Client: The surface my nanobody covers is mostly a set of strands, with adjoining loops, on an (S)-ureidoglycine aminohydrolase cupin domain-containing protein.

The target is: MVARRTRSQVQVQASSAKAAMKIVVQRNPAEDVLKAKGVRSWPTWGCGVSKFPWTYQENETCYVLEGDVIVTPNGGEPVQIKAGDMATFPAGMSCTWDVKAPINKHYNFH

The starting nanobody is: QVQLVESGGGLVQPGRSLRLSCAASGYISDEDPTAWYRQAPGKQRELVASIVGEDNTHYADSVKGRFTISRDNGKNTVYLQMNSLKPEDTAVYYCNVPALGYWGQGTQVTVSS

Structure prediction before any mutation:
Amino acid sequence: MVARRTRSQVQVQASSAKAAMKIVVQRNPAEDVLKAKGVRSWPTWGCGVSKFPWTYQENETCYVLEGDVIVTPNGGEPVQIKAGDMATFPAGMSCTWDVKAPINKHYNFH
Amino acid sequence: QVQLVESGGGLVQPGRSLRLSCAASGYISDEDPTAWYRQAPGKQRELVASIVGEDNTHYADSVKGRFTISRDNGKNTVYLQMNSLKPEDTAVYYCNVPALGYWGQGTQVTVSS
């Protein structure tokens, strides 16, 4: 596997590679976008106010119906995701979910 | 390293009950979510039930009122009590603790007359 680092930091590079993974957020997508993807036919999941670690084993796209969560990738910046947002979480990403208001979302593994 | 092993599946008639067990070989924090998923032939995997802590539970609409997720006192075993089983519940059932980053082999549940 070809290393992505430009110089001397190979060992540090390996430990931080997952920390560079990013959550992709689309704020308040139009209903036509939701319909084209079939979002409202996806299953739902939710939970109450809580804080917990999560490691994504598959890509997940979700559309938040209710709630407010701050998701922080390990070594990355916190990302707020709230009602009306669509978010994609890449496979392999470890993070912390900090659920600020009870969440309910459609989700799809891919 | 913690391993998860699902058990309790089988072939049953509609209306009957099964209890699935997810046994962990080591410590799992009650702050970590534990969940049961299922995957039927030709369908995507879906989350059936989840528990965070002792009482923060969620159920898929298709199983509410019929299935109950619970955790034992030692928090090493999570159960899925499945009552009033329907043919639509036929699937491979998997437990997962997302912080562990892997899926077990699953346990087959077949509901058929």

What does that surface offer?

Consultant: The target's strands present aromatic Trp45, Phe52 and Trp54, flanked by loops carrying Gly48 and Val49, and Gln57 and Glu58. Both the binder's CDR loops and its framework make contact. Numbering is sequential along each chain, with no antibody scheme. Every structure and binding effect here is computed, not measured.

Client: Would S50D with P98E disrupt binding?

Consultant: Yes, the predicted disruption is severe. In the binder, Ser50 of CDR2 hydrogen-bonds to target Trp45, while Pro98 of CDR3 rests on Trp54 and pairs backbones with Thr55. The variant has no reliable pose. Acids probably suit this aromatic patch poorly, though either swap could be responsible.

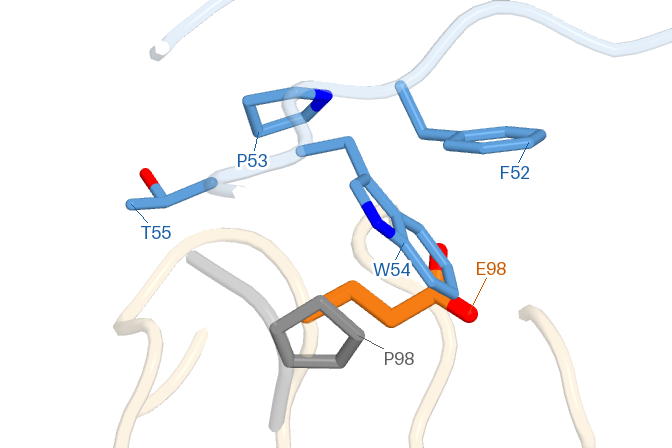
P98E on the earlier pose near target Phe52, Trp54 and Thr55, with the old side chain gray, the new one orange and target residues blue. These views use one predicted model apiece and draw its polar contacts as dashes; a bond that most other predictions lack is treated as absent in the text.

Client: Say we engineer in S50Q and Y102L. Gain, loss, or no real change?

Consultant: A predicted loss, with no dependable pose. Glutamine may be too long to reproduce serine's bond to target Trp45. The binder's Tyr102, in CDR3, only grazes target Gln57, but its replacement could matter too.

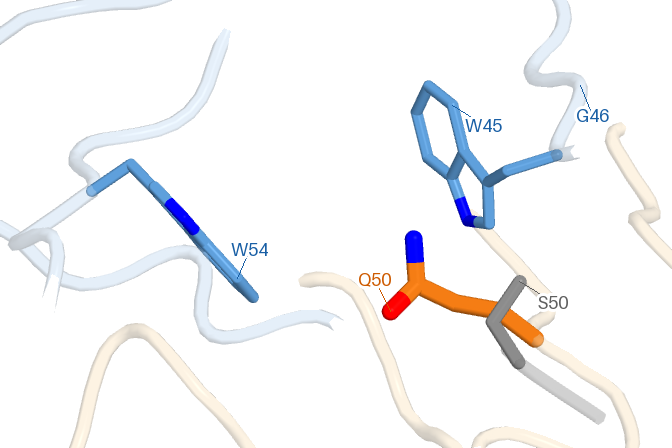
S50Q beside target Trp45, Gly46 and Trp54.

Client: Describe the change in predicted affinity from N56S.

Consultant: Predicted affinity falls. The binder's Asn56, in CDR2, hydrogen-bonds to the backbone of target Gly48. Serine is polar too, but perhaps too short to reach that loop; the pose is too uncertain to tell.

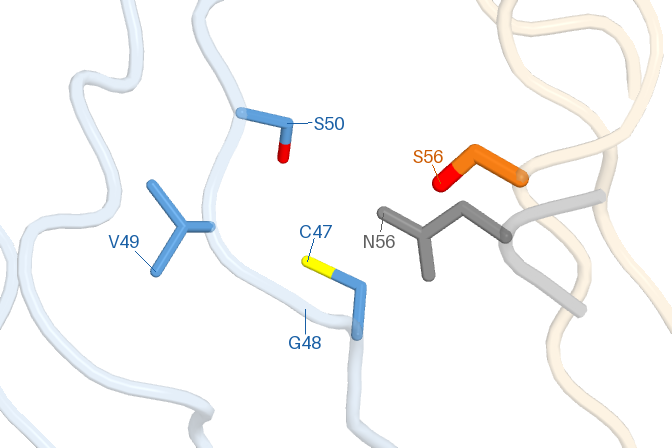
N56S beside target Cys47, Gly48, Val49 and Ser50.

Client: Is the interaction likely to be reinforced by D32F with V52I?

Consultant: Yes, likely reinforced. In CDR1, Asp32 hardly meets target Pro53, whereas phenylalanine packs against it. In CDR2, Ile52 keeps valine's contact with target Phe52 and adds Cys47. The binder's Ala99 gains a backbone bond to Thr55, while its Gly101 loses one to Gln57 and its Trp103 stops packing there. Added nonpolar contact plausibly helps, though neither swap can take sole credit. This becomes the current lead.

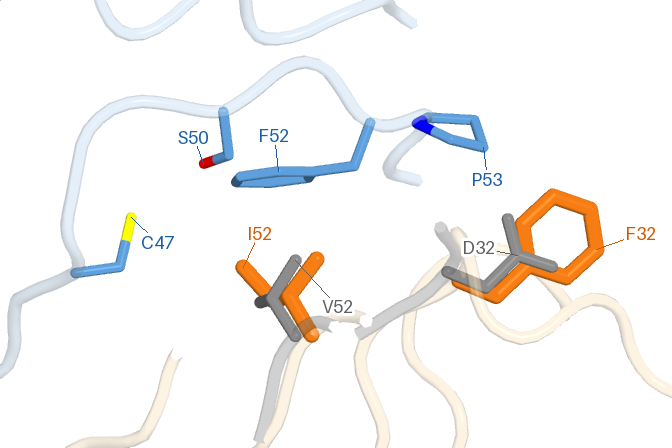
D32F and V52I with target Cys47, Ser50, Phe52 and Pro53.

Client: Before I put N56F on the order sheet, does it hurt binding?

Consultant: Yes, predicted binding suffers badly. In the current lead, Asn56 lies against target Gly48 and hydrogen-bonds to its backbone and to target Ser50. A phenyl ring cannot supply those bonds, which may be why no convincing pose emerges.

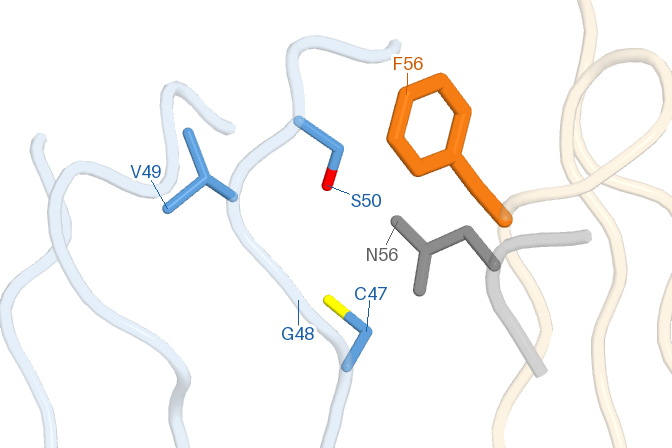
N56F beside target Cys47, Gly48, Val49 and Ser50.

Client: Is binding preserved in the G101L variant?

Consultant: No, it is predicted to drop. Gly101 in CDR3 only skims target Gln57. Leucine packs on target Thr55 and makes a backbone bond to Gln57, which the binder's Asn96 also bonds to. But the binder's Ala99 loses its contacts with Pro53 and Thr55, and its Asn56 stops packing on Gly48. Those losses apparently outweigh the additions.

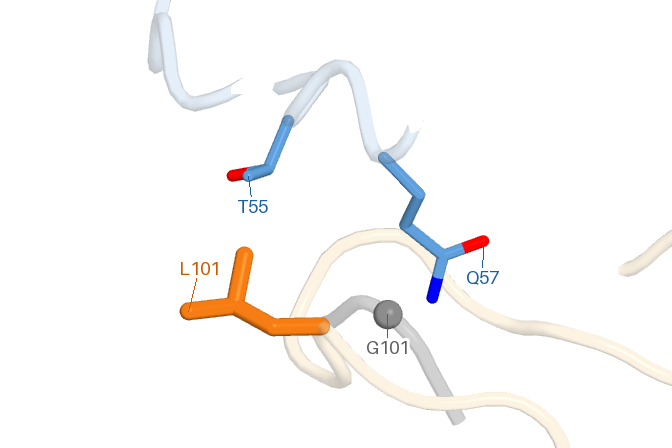
G101L beside target Thr55 and Gln57.

Client: Would P33L disrupt binding?

Consultant: No, it enhances predicted binding. Pro33 in CDR1 sits on target Phe52 and Trp54; leucine keeps both and reaches Trp45. The binder's Ile52 also picks up target Ser50, although Ala99 loses its backbone bond to Thr55. A longer hydrophobic side chain seems to fill this aromatic cluster better. Leu33 joins the current lead.

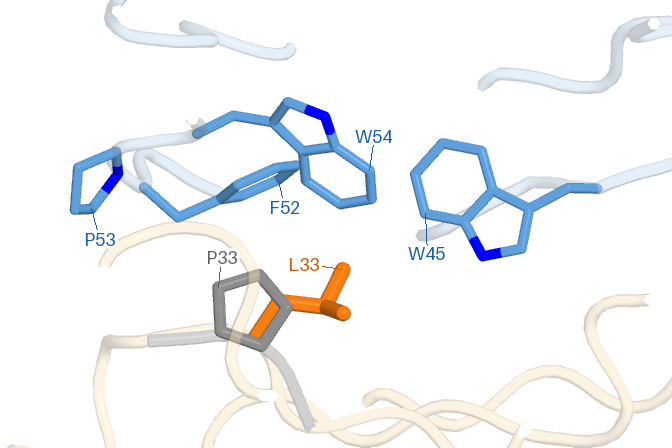
P33L among target Trp45, Phe52, Pro53 and Trp54.

Client: Say we try N56D with G101S. Gain, loss, or no real change?

Consultant: A large predicted loss, without a trustworthy pose. Aspartate has asparagine's shape but lacks its hydrogen-bond donor, which could break the link to target Gly48. The binder's Gly101 makes little contact with target Gln57, yet serine there might alter the loop.

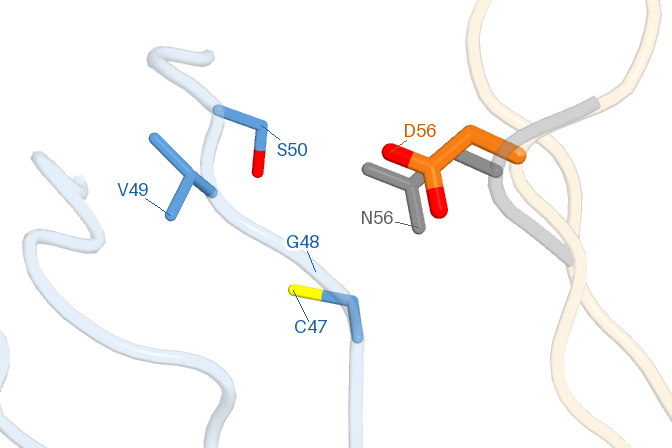
N56D on the earlier pose near target Cys47, Gly48, Val49 and Ser50.

Client: What happens to predicted affinity with I52V and A99G?

Consultant: Predicted affinity rises. Restoring the binder's Val52 keeps target Phe52 but gives up Cys47 and target Ser50. In CDR3, Ala99 packs on target Pro53, whereas glycine only brushes Pro53, Trp54 and Thr55. Framework Leu47 gains packing on target Tyr107. The contacts don't readily explain the improvement, though glycine might let the loop settle more easily. Both swaps go into the current lead.

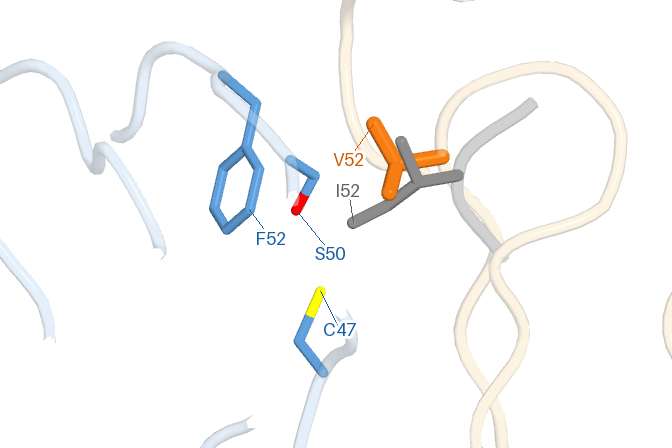
I52V beside target Cys47, Ser50 and Phe52.

Client: Are H58M and P98V together likely to reinforce the interaction?

Consultant: No, it is likely much undermined, and the pose is unresolved. His58 in CDR2 packs on target Trp45 and Gly46 and hydrogen-bonds to the Gly46 backbone. Methionine offers neither its ring nor its polar nitrogens. Valine, meanwhile, lacks the rigidity that may hold the binder's Pro98 against target Trp54 and Thr55.

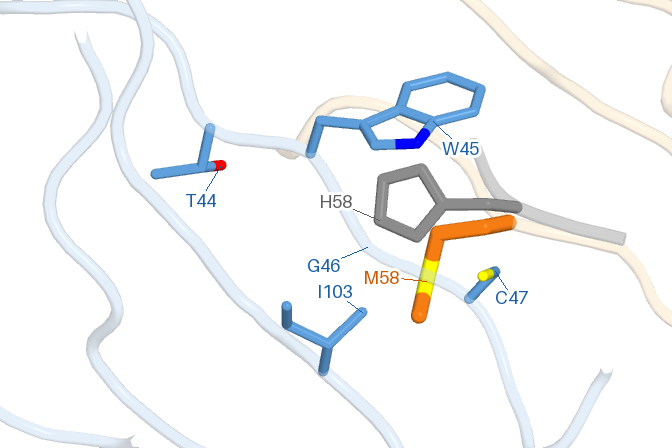
H58M near target Thr44, Trp45, Gly46 and Cys47.

Client: Before I order L33A with S50V, does that pair hurt binding?

Consultant: Yes, predicted binding suffers greatly, and the binder shifts. Its Ala33 retains only target Trp54, losing Trp45 and Phe52. Its Val50 trades serine's hydrogen bond to Trp45 for packing on Trp45 and Trp54. New contacts form with target Cys47, Trp45 and Gln57, but the binder's Phe32 leaves Pro53, its Leu47 stops packing on Tyr107, and its Asn56 loses the Gly48 bond. Extra grease at one position apparently cannot make up for all that.

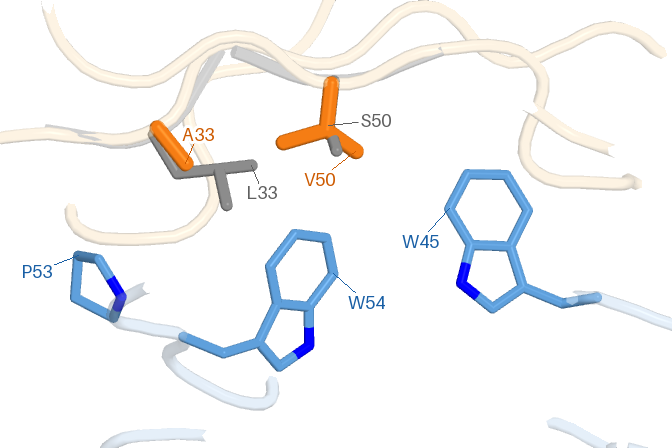
L33A and S50V near target Trp45, Pro53 and Trp54, with the old binder laid onto the new pose.

Client: Is binding preserved with V52I and N56K?

Consultant: No, the predicted reduction is large. The binder's Ile52 packs on target Phe52 just as valine does. Its Asn56 bonds to the backbones of target Gly48 and Val49, whereas lysine only skirts Val49 and target Ser50. The binder's Gly99 gains a backbone bond to Thr55, but losing the loop bonds probably matters more.

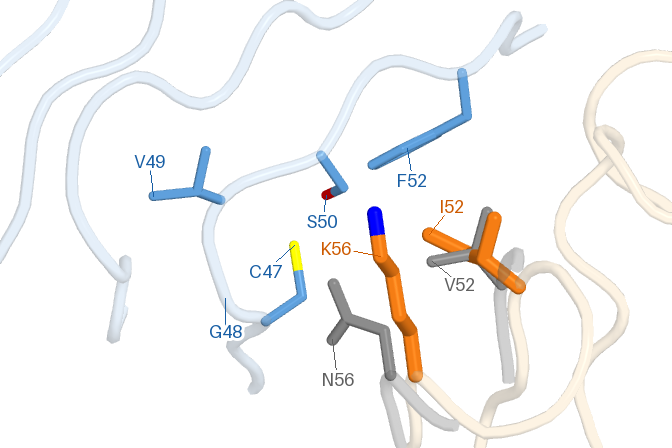
V52I and N56K with target Gly48, Val49, Ser50 and Phe52.

Client: Would L33D with G99Y disrupt binding?

Consultant: Yes, heavily, by prediction, and no credible pose remains. Aspartate puts a charge where the binder's Leu33 nestles among target Trp45, Phe52 and Trp54. Tyrosine adds bulk where Gly99 passes target Pro53 and Thr55. Either could be costly.

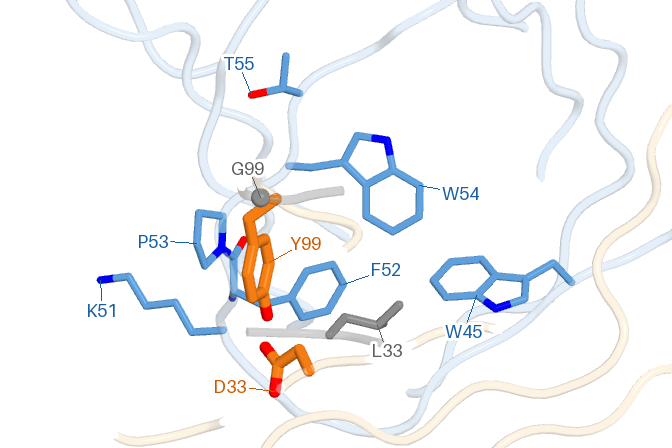
L33D and G99Y on the earlier pose near target Trp45, Phe52, Pro53, Trp54 and Thr55.

Client: Say we introduce H58V and P98Q. Gain, loss, or no real change?

Consultant: A steep predicted loss, with the placement uncertain. Valine cannot make histidine's side-chain bond to target Gly46, and glutamine puts a flexible polar chain where proline meets target Trp54. With both binder positions changed again, their effects stay entangled.

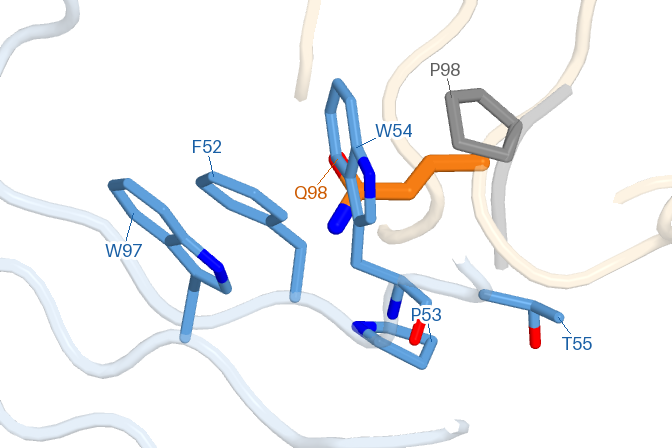
P98Q on the earlier pose near target Phe52, Pro53, Trp54 and Thr55.

Client: Describe the change in predicted affinity from L33I with N56D.

Consultant: Predicted affinity falls sharply, and there is no firm pose to inspect. Isoleucine branches closer to the backbone than leucine and might fit the target's aromatics differently. But aspartate also removes the amide that bonds to target Gly48 and Val49, so isoleucine cannot be judged alone.

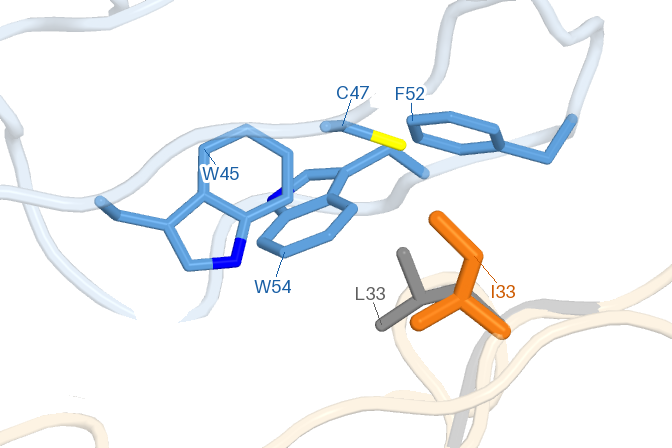
L33I on the earlier pose among target Trp45, Cys47, Phe52 and Trp54.

Client: Is the interaction likely to be reinforced by V52I with G99E?

Consultant: No, likely much weakened, with no settled pose. Isoleucine replaces valine against target Phe52, but an earlier lead accommodates that. I therefore suspect glutamate, which brings size and charge to the binder's light contact with target Pro53, Trp54 and Thr55.

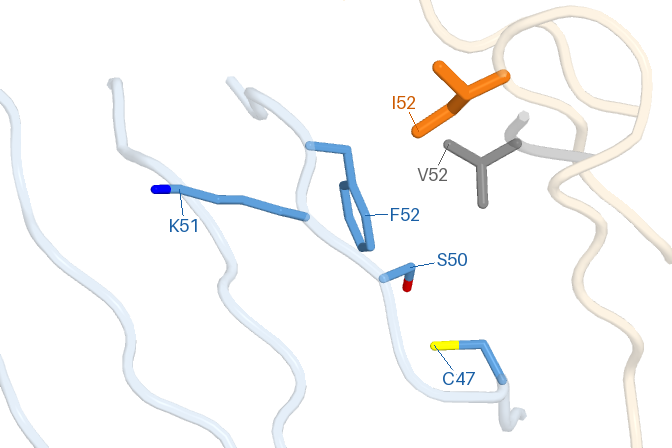
V52I beside target Cys47, Ser50, Lys51 and Phe52.

Client: Before F32Y with S50A goes on the order sheet, does it hurt binding?

Consultant: Yes, predicted binding suffers severely, and the pose is in doubt. Tyrosine adds a hydroxyl to the ring on target Pro53, while alanine removes the hydroxyl that bonds to target Trp45. The missing bond is a plausible cause, but isn't isolated.

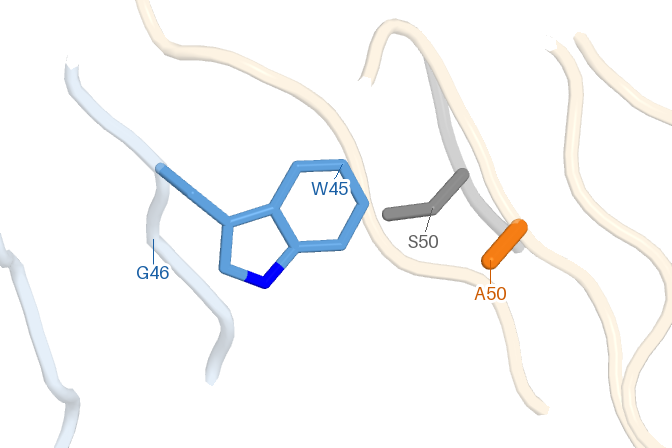
S50A beside target Trp45 and Gly46.

Client: Is binding preserved with H58T and G99L?

Consultant: No, it is predicted to fall a long way, without a clear pose. Threonine is polar but probably cannot cover target Trp45 and Gly46 as histidine does. Leucine may crowd the stretch from target Pro53 to Thr55.

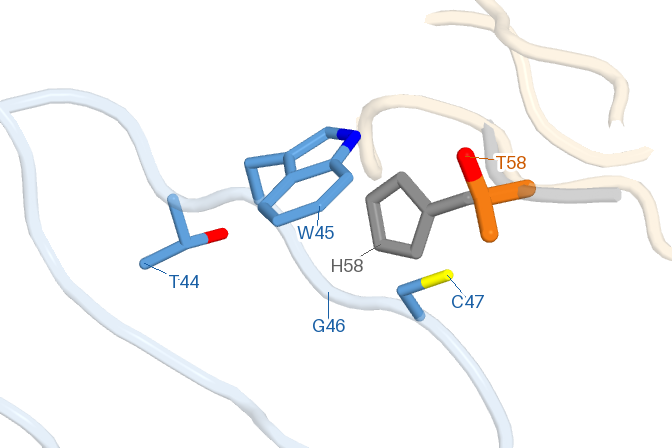
H58T on the earlier pose near target Thr44, Trp45, Gly46 and Cys47.

Client: Would H58S disrupt binding?

Consultant: Yes, the predicted disruption is large. Serine keeps the hydrogen bond to the backbone of target Gly46 but loses histidine's packing on Trp45 and Gly46. That suggests the bond alone is insufficient, and the ring's coverage matters.

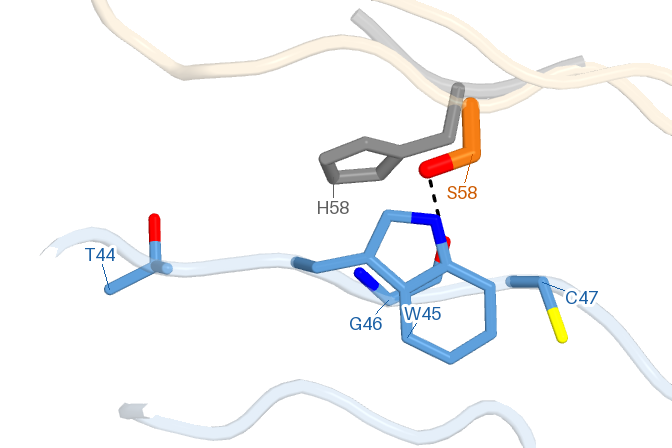
H58S beside target Thr44, Trp45, Gly46 and Cys47.

Client: Which design comes out best overall?

Consultant: The current lead, carrying D32F, P33L and A99G, with its original Val52 restored. It is predicted to bind far better than the start, and its modelled interface is confident.

Its sequence is: QVQLVESGGGLVQPGRSLRLSCAASGYISDEFLTAWYRQAPGKQRELVASIVGEDNTHYADSVKGRFTISRDNGKNTVYLQMNSLKPEDTAVYYCNVPGLGYWGQGTQVTVSS

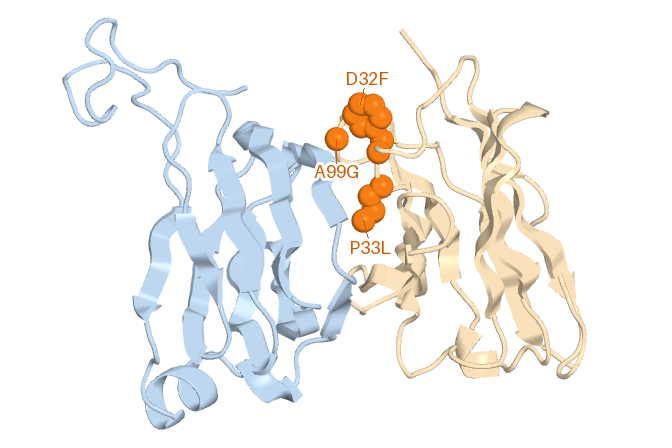
The whole final complex, with the target pale blue, the binder pale orange and side chains that differ from the start as orange spheres.

Client: So what does this target want from a binder?

Consultant: The predictions favor nonpolar packing on its aromatic strands, bordered by well-placed hydrogen bonds. In CDR1, that means Leu33 against target Trp45, Phe52 and Trp54, with Phe32 on Pro53. In CDR2, they favor the binder's Val52 on target Phe52, Asn56's neutral amide at the Gly48 and Val49 backbone, and His58's ring both packing and bonding around Trp45 and Gly46.

They also favor keeping the binder's small, polar Ser50 for target Trp45, rigid Pro98 for Trp54 and Thr55, and a tiny residue at 99, although those positions change only in paired swaps. The untouched framework contributes too: Tyr37 packs on target Phe109, Leu47 on Trp45 and Tyr107, and Trp103 on Gln57, while Gln44 bonds to Asn108 and Arg45 forms a salt bridge with Glu58.

The predictions argue against replacing the binder's Asn56 or His58 and, more tentatively, against acids facing the aromatic patch or bulk at binder positions 99 and 101. A new contact seems to help only when the surrounding fit survives.